# Mutating a minibinder against the Rho-binding antiterminator of Xanthomonadales

Target, the Rho-binding antiterminator: MAGMVLKHLYHARGSDGNDYEIHVYVEPASHENAHIERLAKVCLADGGELEVLSKRHYRIVASGVTLEAHDADAI

Starting binder: SDRMIIRAPPGISIETLEKKILKKLEEYKSILKENEWYIVKAEALDENGNLLAFLRLLILVKDGEIRLILLRIEDKNGNVKVYDFPDQ

The two are predicted to dock like this:
């Protein structure tokens, strides 16, 4: 069963000048270690696929727009 | 069992804290997979067990090594500092 859980929401500024809402999904690395979660998916709020370039930096796969997040909760 | 604890003296340098974090993470290496990113919650306690800060780690397993990428530190008053570590 897919156990992905929406863990974080934050905003990022796109290279196109627009703001985007980022959703971060995680899943447990093991059932015994809830404090350790695998980064399962990072996507736009509408489900749009992102490529993680590095911490706090992403690219929208469909458009090529790059995103930078400045929120203290961003990863 | 659901907590990762880092024992740290007051005034610990970020460099020393990084080393302690990486040492502690080695205890979990068997459940971590190559080329995967993980978000890890931990707590920093002083030598008497008092809470100093909540820690959130972004780590990457690469070339068989655990690499600390981002460290978010939240003190008891909710003040947040974020430290970026260069990728090796």
């Amino acid at each position: 069963m897919a156990g992905m859980v929406l863990k974080h929401l934050y905003h990022a500024r796109g290279s196109d000048g627009n703001d985007y809402e980022i959703h971060v999904y995680v899943e447990p690395a093991s059932h015994e270690n809830a404090h350790i979660e695998r980064l399962a998916k990072v996507c736009l709020a509408d489900g749009g696929e992102l490529e993680v370039l590095s911490k706090r930096h992403y690219r929208i796969v469909a458009s090529g727009v790059t995103l930078e997040a400045h929120d203290a909760d961003a990863i | 069992s659901d907590r990762m604890i880092i024992r740290a003296p007051p005034g610990i340098s970020i460099e020393t804290l990084e080393k302690k974090i990486l040492k502690k993470l080695e205890e979990y290496k068997s459940i971590l997979k190559e080329n995967e990113w993980y978000i890890v919650k931990a707590e920093a306690l002083d030598e008497n067990g008092n809470l100093l800060a909540f820690l959130r780690l972004l780590i990457l397993v690469k070339d068989g090594e655990i690499r600390l990428i981002l460290l978010r530190i939240e003190d008891k008053n909710g003040n947040v500092k974020v430290y970026d570590f260069p990728d090796q």

All structures and binding changes described here were predicted by computation, and none was measured.

## I to D at position 69

The binder's I69, in strand 4, rested against target K55. Mutation to D was predicted to improve binding, and the variant became the incumbent. D69 kept that contact and added a hydrogen bond from its backbone to K55, while binder W37 and L58 reached target S54 and K55, respectively. A polar residue may suit this polar patch better than a hydrophobic one.

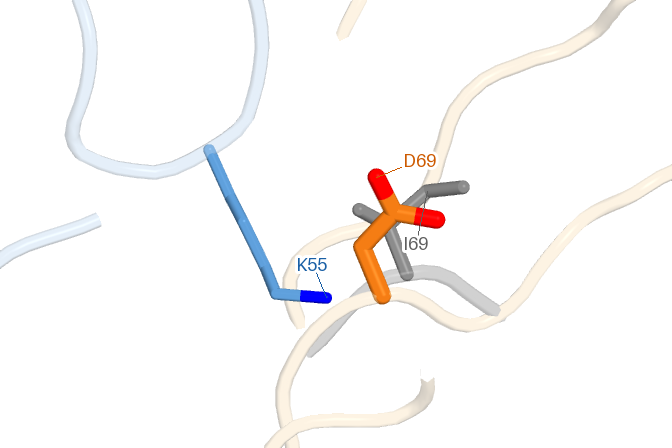
I to D at position 69 beside target K55, with the old side chain gray, the new one orange and target residues blue. Here and below, any dashes link polar atoms that lie close in one sampled model; the text follows the consensus of the predictions, so the two can differ.

## D to N at position 2 and R to Y at position 3

In the binder's opening loop, D2 hydrogen-bonded through its backbone to target H35, which R3 only grazed. Predicted binding was essentially unchanged by the pair, and the incumbent stayed. Both new residues merely brushed H35, suggesting that the hydrogen bond was dispensable.

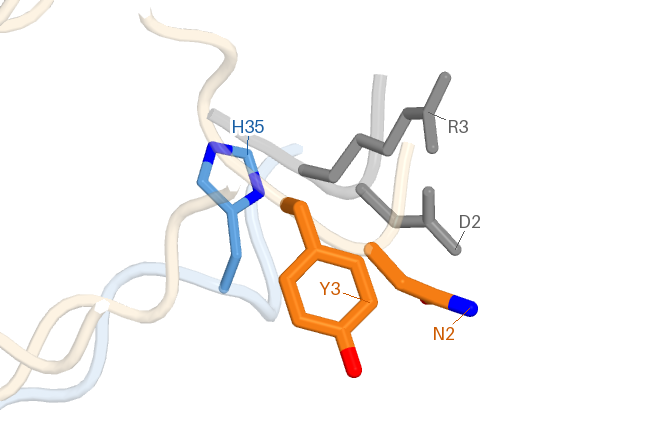
D to N at position 2 and R to Y at position 3, near target H35.

## W to L at position 37 and V to Q at position 40

In binder strand 2, W37 paired its backbone with target L39 and lay against target L39, V52 and S54, while V40 touched target I36. The variant was predicted to bind more weakly and was discarded. L37 retained only the L39 contacts, and Q40 met target H35 and I36. Losing the broad ring was a plausible cause, although this variant did not separate the mutations.

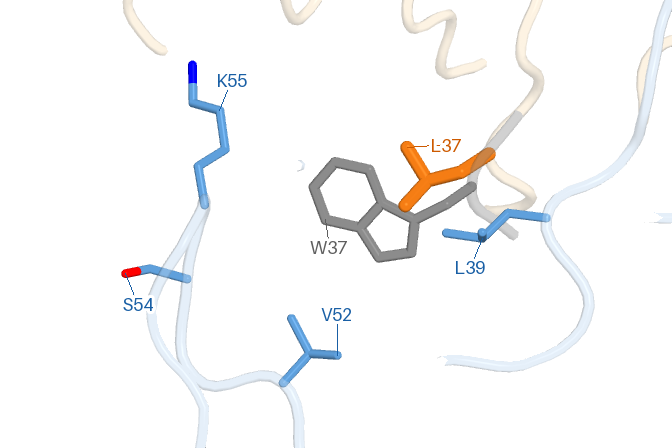
W to L at position 37, with target L39, V52, S54 and K55.

## D to E at position 2

Binder D2 still bonded to target H35 through its backbone. Lengthening it to E left predicted binding about the same, so D was kept. E2 made the same bond, which requires no particular side chain.

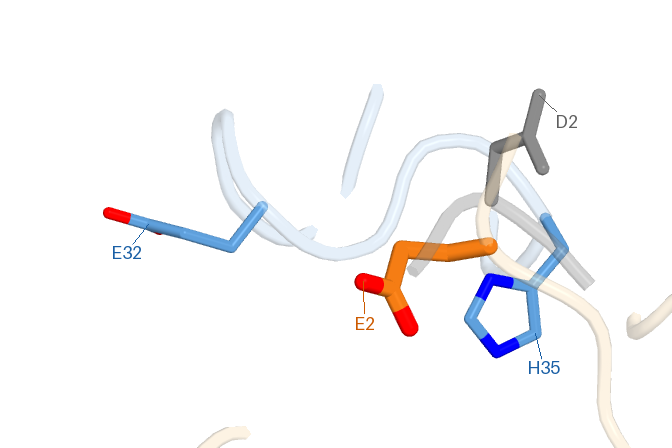
D to E at position 2, near target E32 and H35.

## K to R at position 41

K41, in binder strand 2, paired its backbone with target H35 and sat near the like charge of target K7. R made no appreciable difference to predicted binding and was not adopted. It gained a salt bridge to target E37 but remained close to K7; the cost of shedding water may have offset the new bridge.

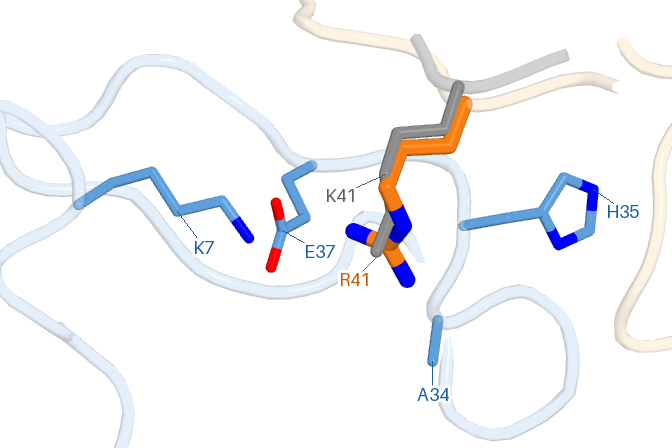
K to R at position 41, with target K7, A34, H35 and E37.

## D to A at position 2 and I to L at position 39

Binder D2 bonded to target H35. In strand 2, I39 paired its backbone with target E37 and touched target L39 and I75. Together the mutations were predicted to strengthen binding, and both entered the incumbent.

A2 made only glancing contacts, and binder L39 kept its predecessor's partners except I75. Some contacts elsewhere disappeared, but binder W37 reached target L53 and hydrogen-bonded to the backbone of target V52. Better seating of W37 might explain the gain, which could not be assigned to either mutation alone.

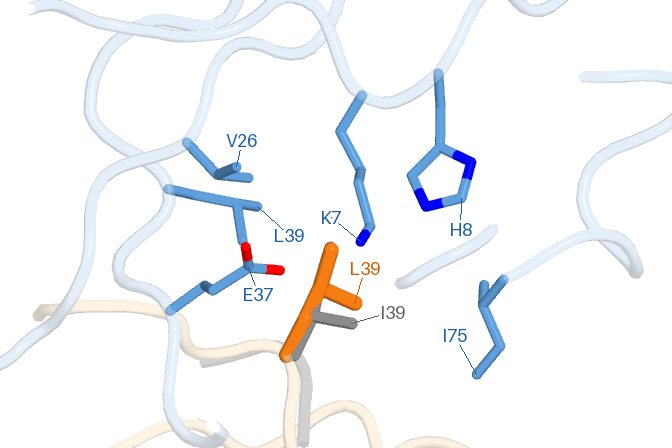
I to L at binder position 39, with target K7, H8, V26, E37, L39 and I75.

## R to H at position 3

The binder's loop residue R3 made only slight contact with target H35. Mutation to H was predicted to impair binding severely and was rejected. H3 also grazed H35, so local contacts did not explain the result. Farther away, binder W37 lost both of its newly acquired interactions.

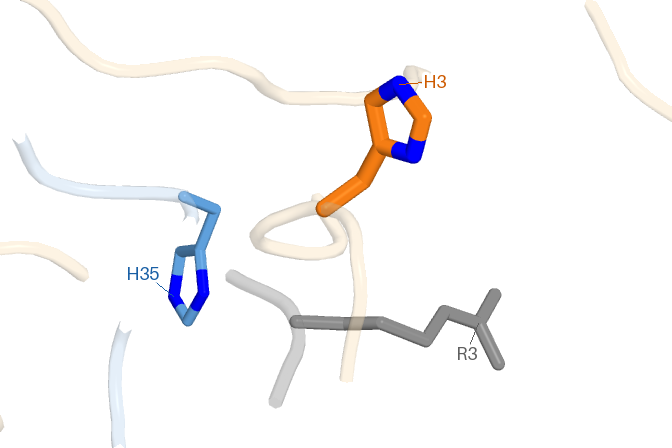
R to H at position 3, beside target H35.

## L to G at position 32

L32, in the loop after binder helix 1, scarcely reached target I36. With G there, predicted binding was greatly reduced, and the incumbent stood. G32 had no persistent target contact, and binder W37 again lost its bond to target V52 and its contact with L53. Glycine's flexibility may have loosened the loop leading into strand 2.

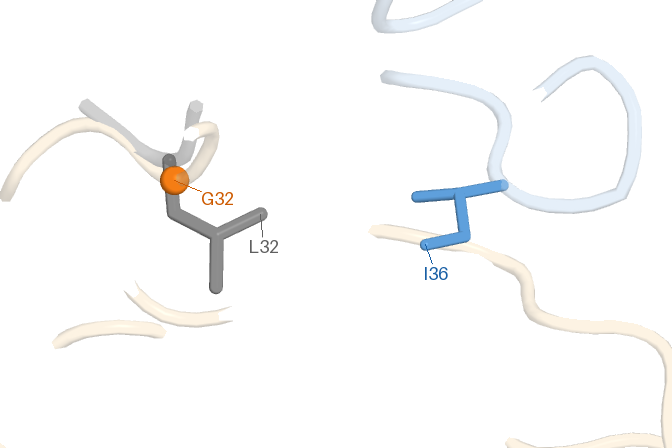
L to G at position 32, beside target I36.

## I to V at position 31

I31, in binder helix 1, leaned on target N33. The V variant was predicted to bind about equally well and was not carried forward. The shorter side chain only skimmed target A29, S30, N33 and I36, suggesting that close packing here mattered little.

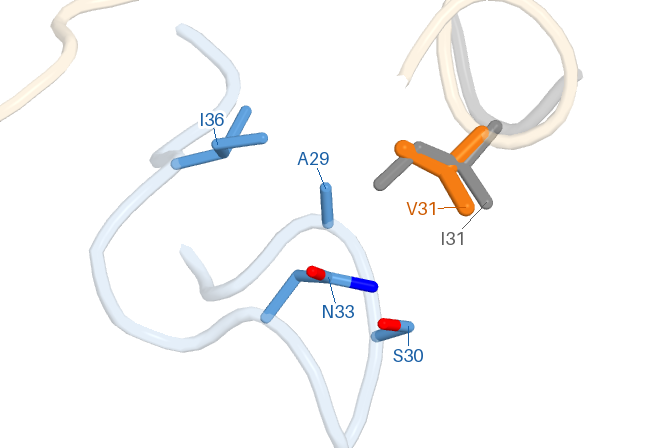
I to V at position 31, with target A29, S30, N33 and I36.

## L to N at position 70

L70, in binder strand 4, lay against target K55 and I75. Mutation to N was predicted to weaken binding, leaving the incumbent in place. N70 hardly touched target R56, and binder W37 lost contact with target V52 and L53. New hydrogen bonds from binder R56 apparently did not repay the lost packing.

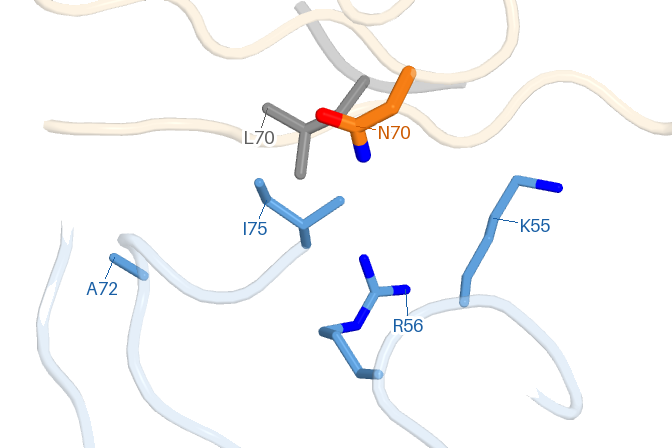
L to N at position 70, with target K55, R56, A72 and I75.

## L to N at position 70 and V to E at position 82

Binder L70 contacted target K55 and I75, while V82, in strand 5, touched target D73. This variant was predicted to bind more tightly and became the incumbent. N70 rested on K55, and E82 formed a salt bridge with target R56. Since N70 alone had been unfavorable, the reversal traced to E82, probably through charge pairing. E82 was never tested without N70.

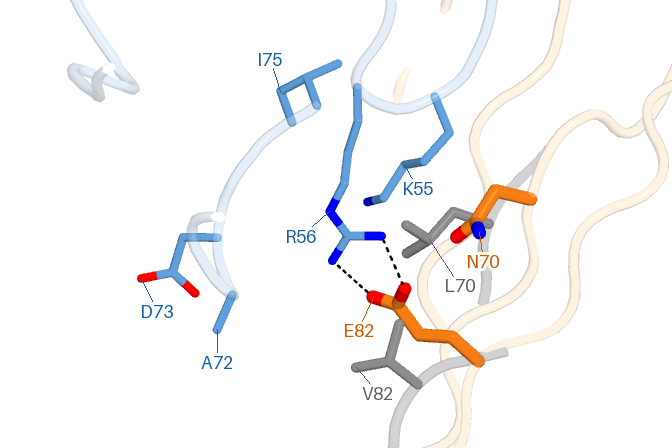
L to N at position 70 and V to E at position 82, with target K55, R56, A72, D73 and I75.

## T to E at position 16 and D to K at position 69

T16, in binder helix 1, had no lasting target contact, whereas D69 touched target S54 and bonded to the backbone of target K55. Predicted binding was nearly unchanged, and neither mutation was kept. Neither new residue engaged the target consistently. The earlier gain at position 69 may therefore have owed more to removing I than to introducing D.

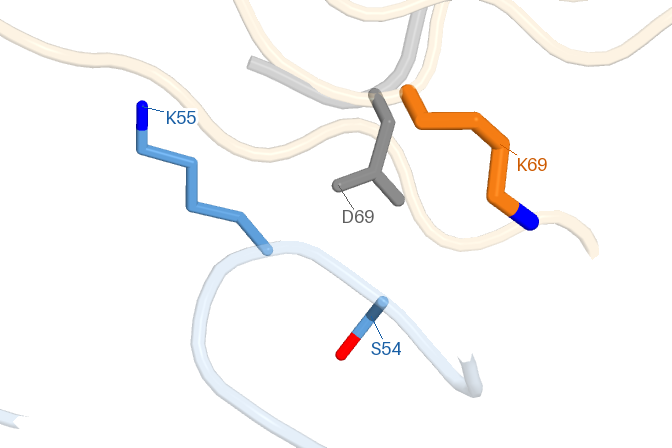
D to K at position 69, near target S54 and K55.

## W to L at position 37

Binder W37 now spanned target L39, V52, L53 and S54. Mutation to L alone was predicted to weaken binding sharply and was discarded. L37 preserved the backbone pairing and packing with target L39 but missed the other three residues, pointing to the value of the large indole ring.

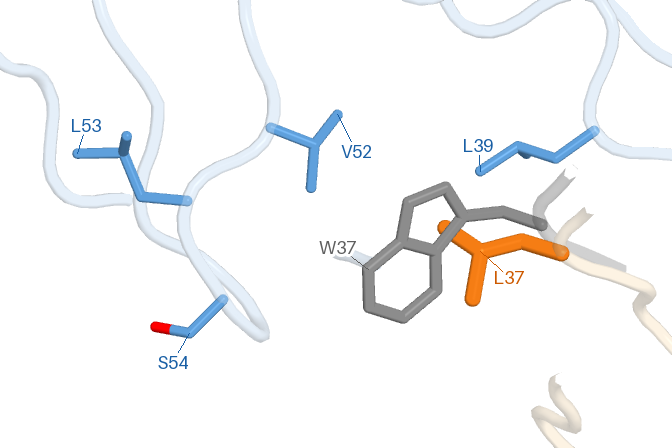
W to L at position 37, with target L39, V52, L53 and S54.

## W to I at position 37

The same binder W37, covering target L39 and V52 through S54, was next mutated to I. The variant was predicted to bind far more weakly, so W remained. Like L, I reached only target L39. Hydrophobicity without sufficient reach seemed inadequate.

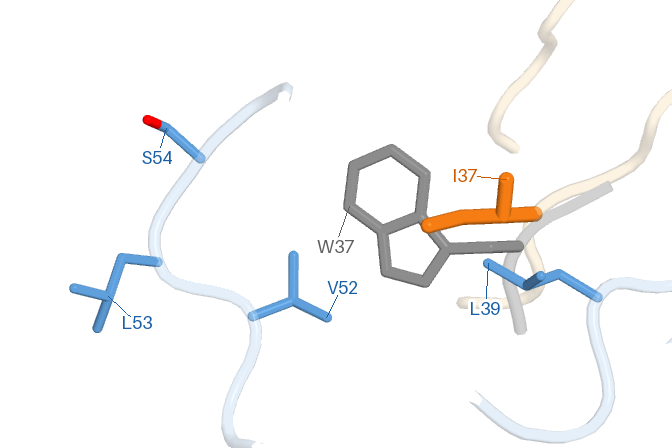
W to I at position 37, with target L39, V52, L53 and S54.

## L to Y at position 58

L58, in binder strand 3, touched target K55. Predicted binding fell steeply with Y, and L was retained. Y58 additionally reached target L39 and I75, but binder W37 lost target L53, and binder D69 lost its hold on target S54 and K55. The bulkier ring probably displaced its neighbors.

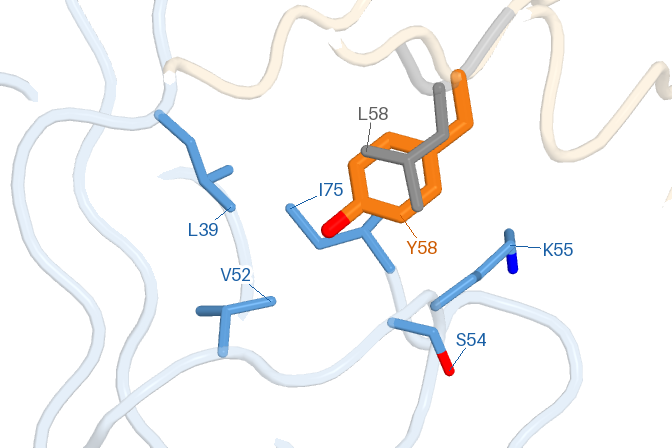
L to Y at position 58, with target L39, V52, S54, K55 and I75.

## E to Q at position 36

E36, in binder strand 2, formed a salt bridge with target R38. Mutation to Q was predicted to impair binding and was not kept. Q36 still touched R38 and hydrogen-bonded to it. Because E and Q are similar in shape, the missing charge was the likely cause.

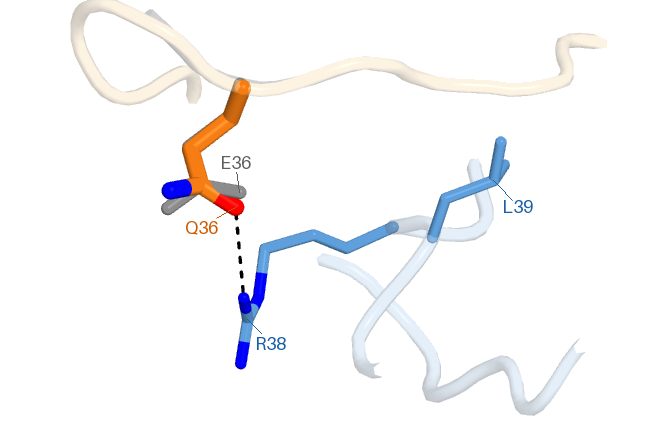
E to Q at position 36, beside target R38 and L39.

## R to E at position 72

R72, in binder strand 4, had originally paired with target D73 but had no stable target partner in the incumbent. Reversing its charge was predicted to improve binding, and the mutation was adopted. E72 formed a salt bridge with target K55, and binder L39 gained contact with target K7. An acid probably complemented this basic target loop better.

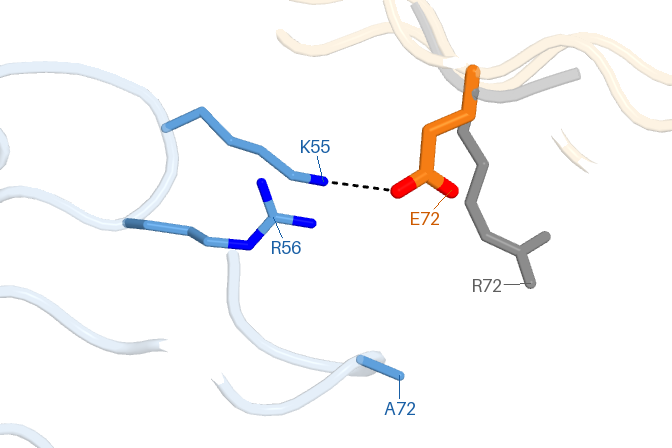
R to E at position 72, with target K55, R56 and A72.

## The resulting design and the target's preferences

The last incumbent was the best overall and was predicted to bind far more tightly than the starting binder, with a confidently modelled interface. Its new residues were A2, L39, D69, N70, E72 and E82.

Final binder: SARMIIRAPPGISIETLEKKILKKLEEYKSILKENEWYLVKAEALDENGNLLAFLRLLILVKDGEIRLDNLEIEDKNGNVKEYDFPDQ

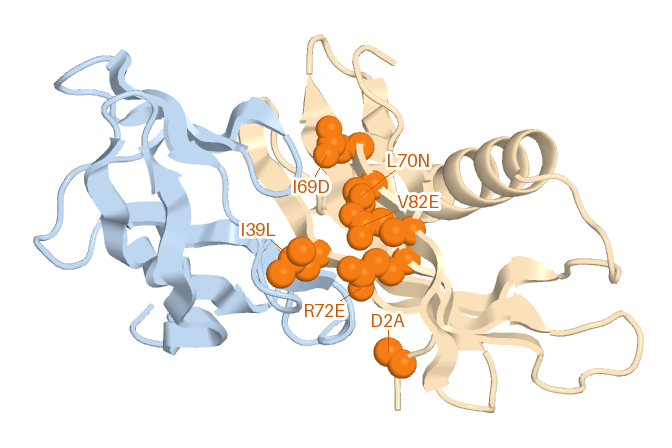
The final complex, with the target pale blue, the binder pale orange and side chains that differ from the start as orange spheres.

The predictions favored a binder strand whose positions 37, 39 and 41 paired backbone to backbone with target L39, E37 and H35. The clearest side-chain preference was for W at binder position 37, broad enough to reach from target L39 to V52 and L53. Around this core, they favored acids at binder positions 36, 72 and 82, facing target R38, K55 and R56, respectively. Medium-sized hydrophobic residues suited binder positions 39 and 58, and a polar residue suited position 69, while positions 2, 31 and 41 tolerated the mutations tried.

In the binder, the predictions argued against shrinking W37, neutralizing E36, enlarging L58 to Y, or introducing N70 without E82. They also favored keeping R3 over H and L32 over G, even though both loop residues made little contact with the target.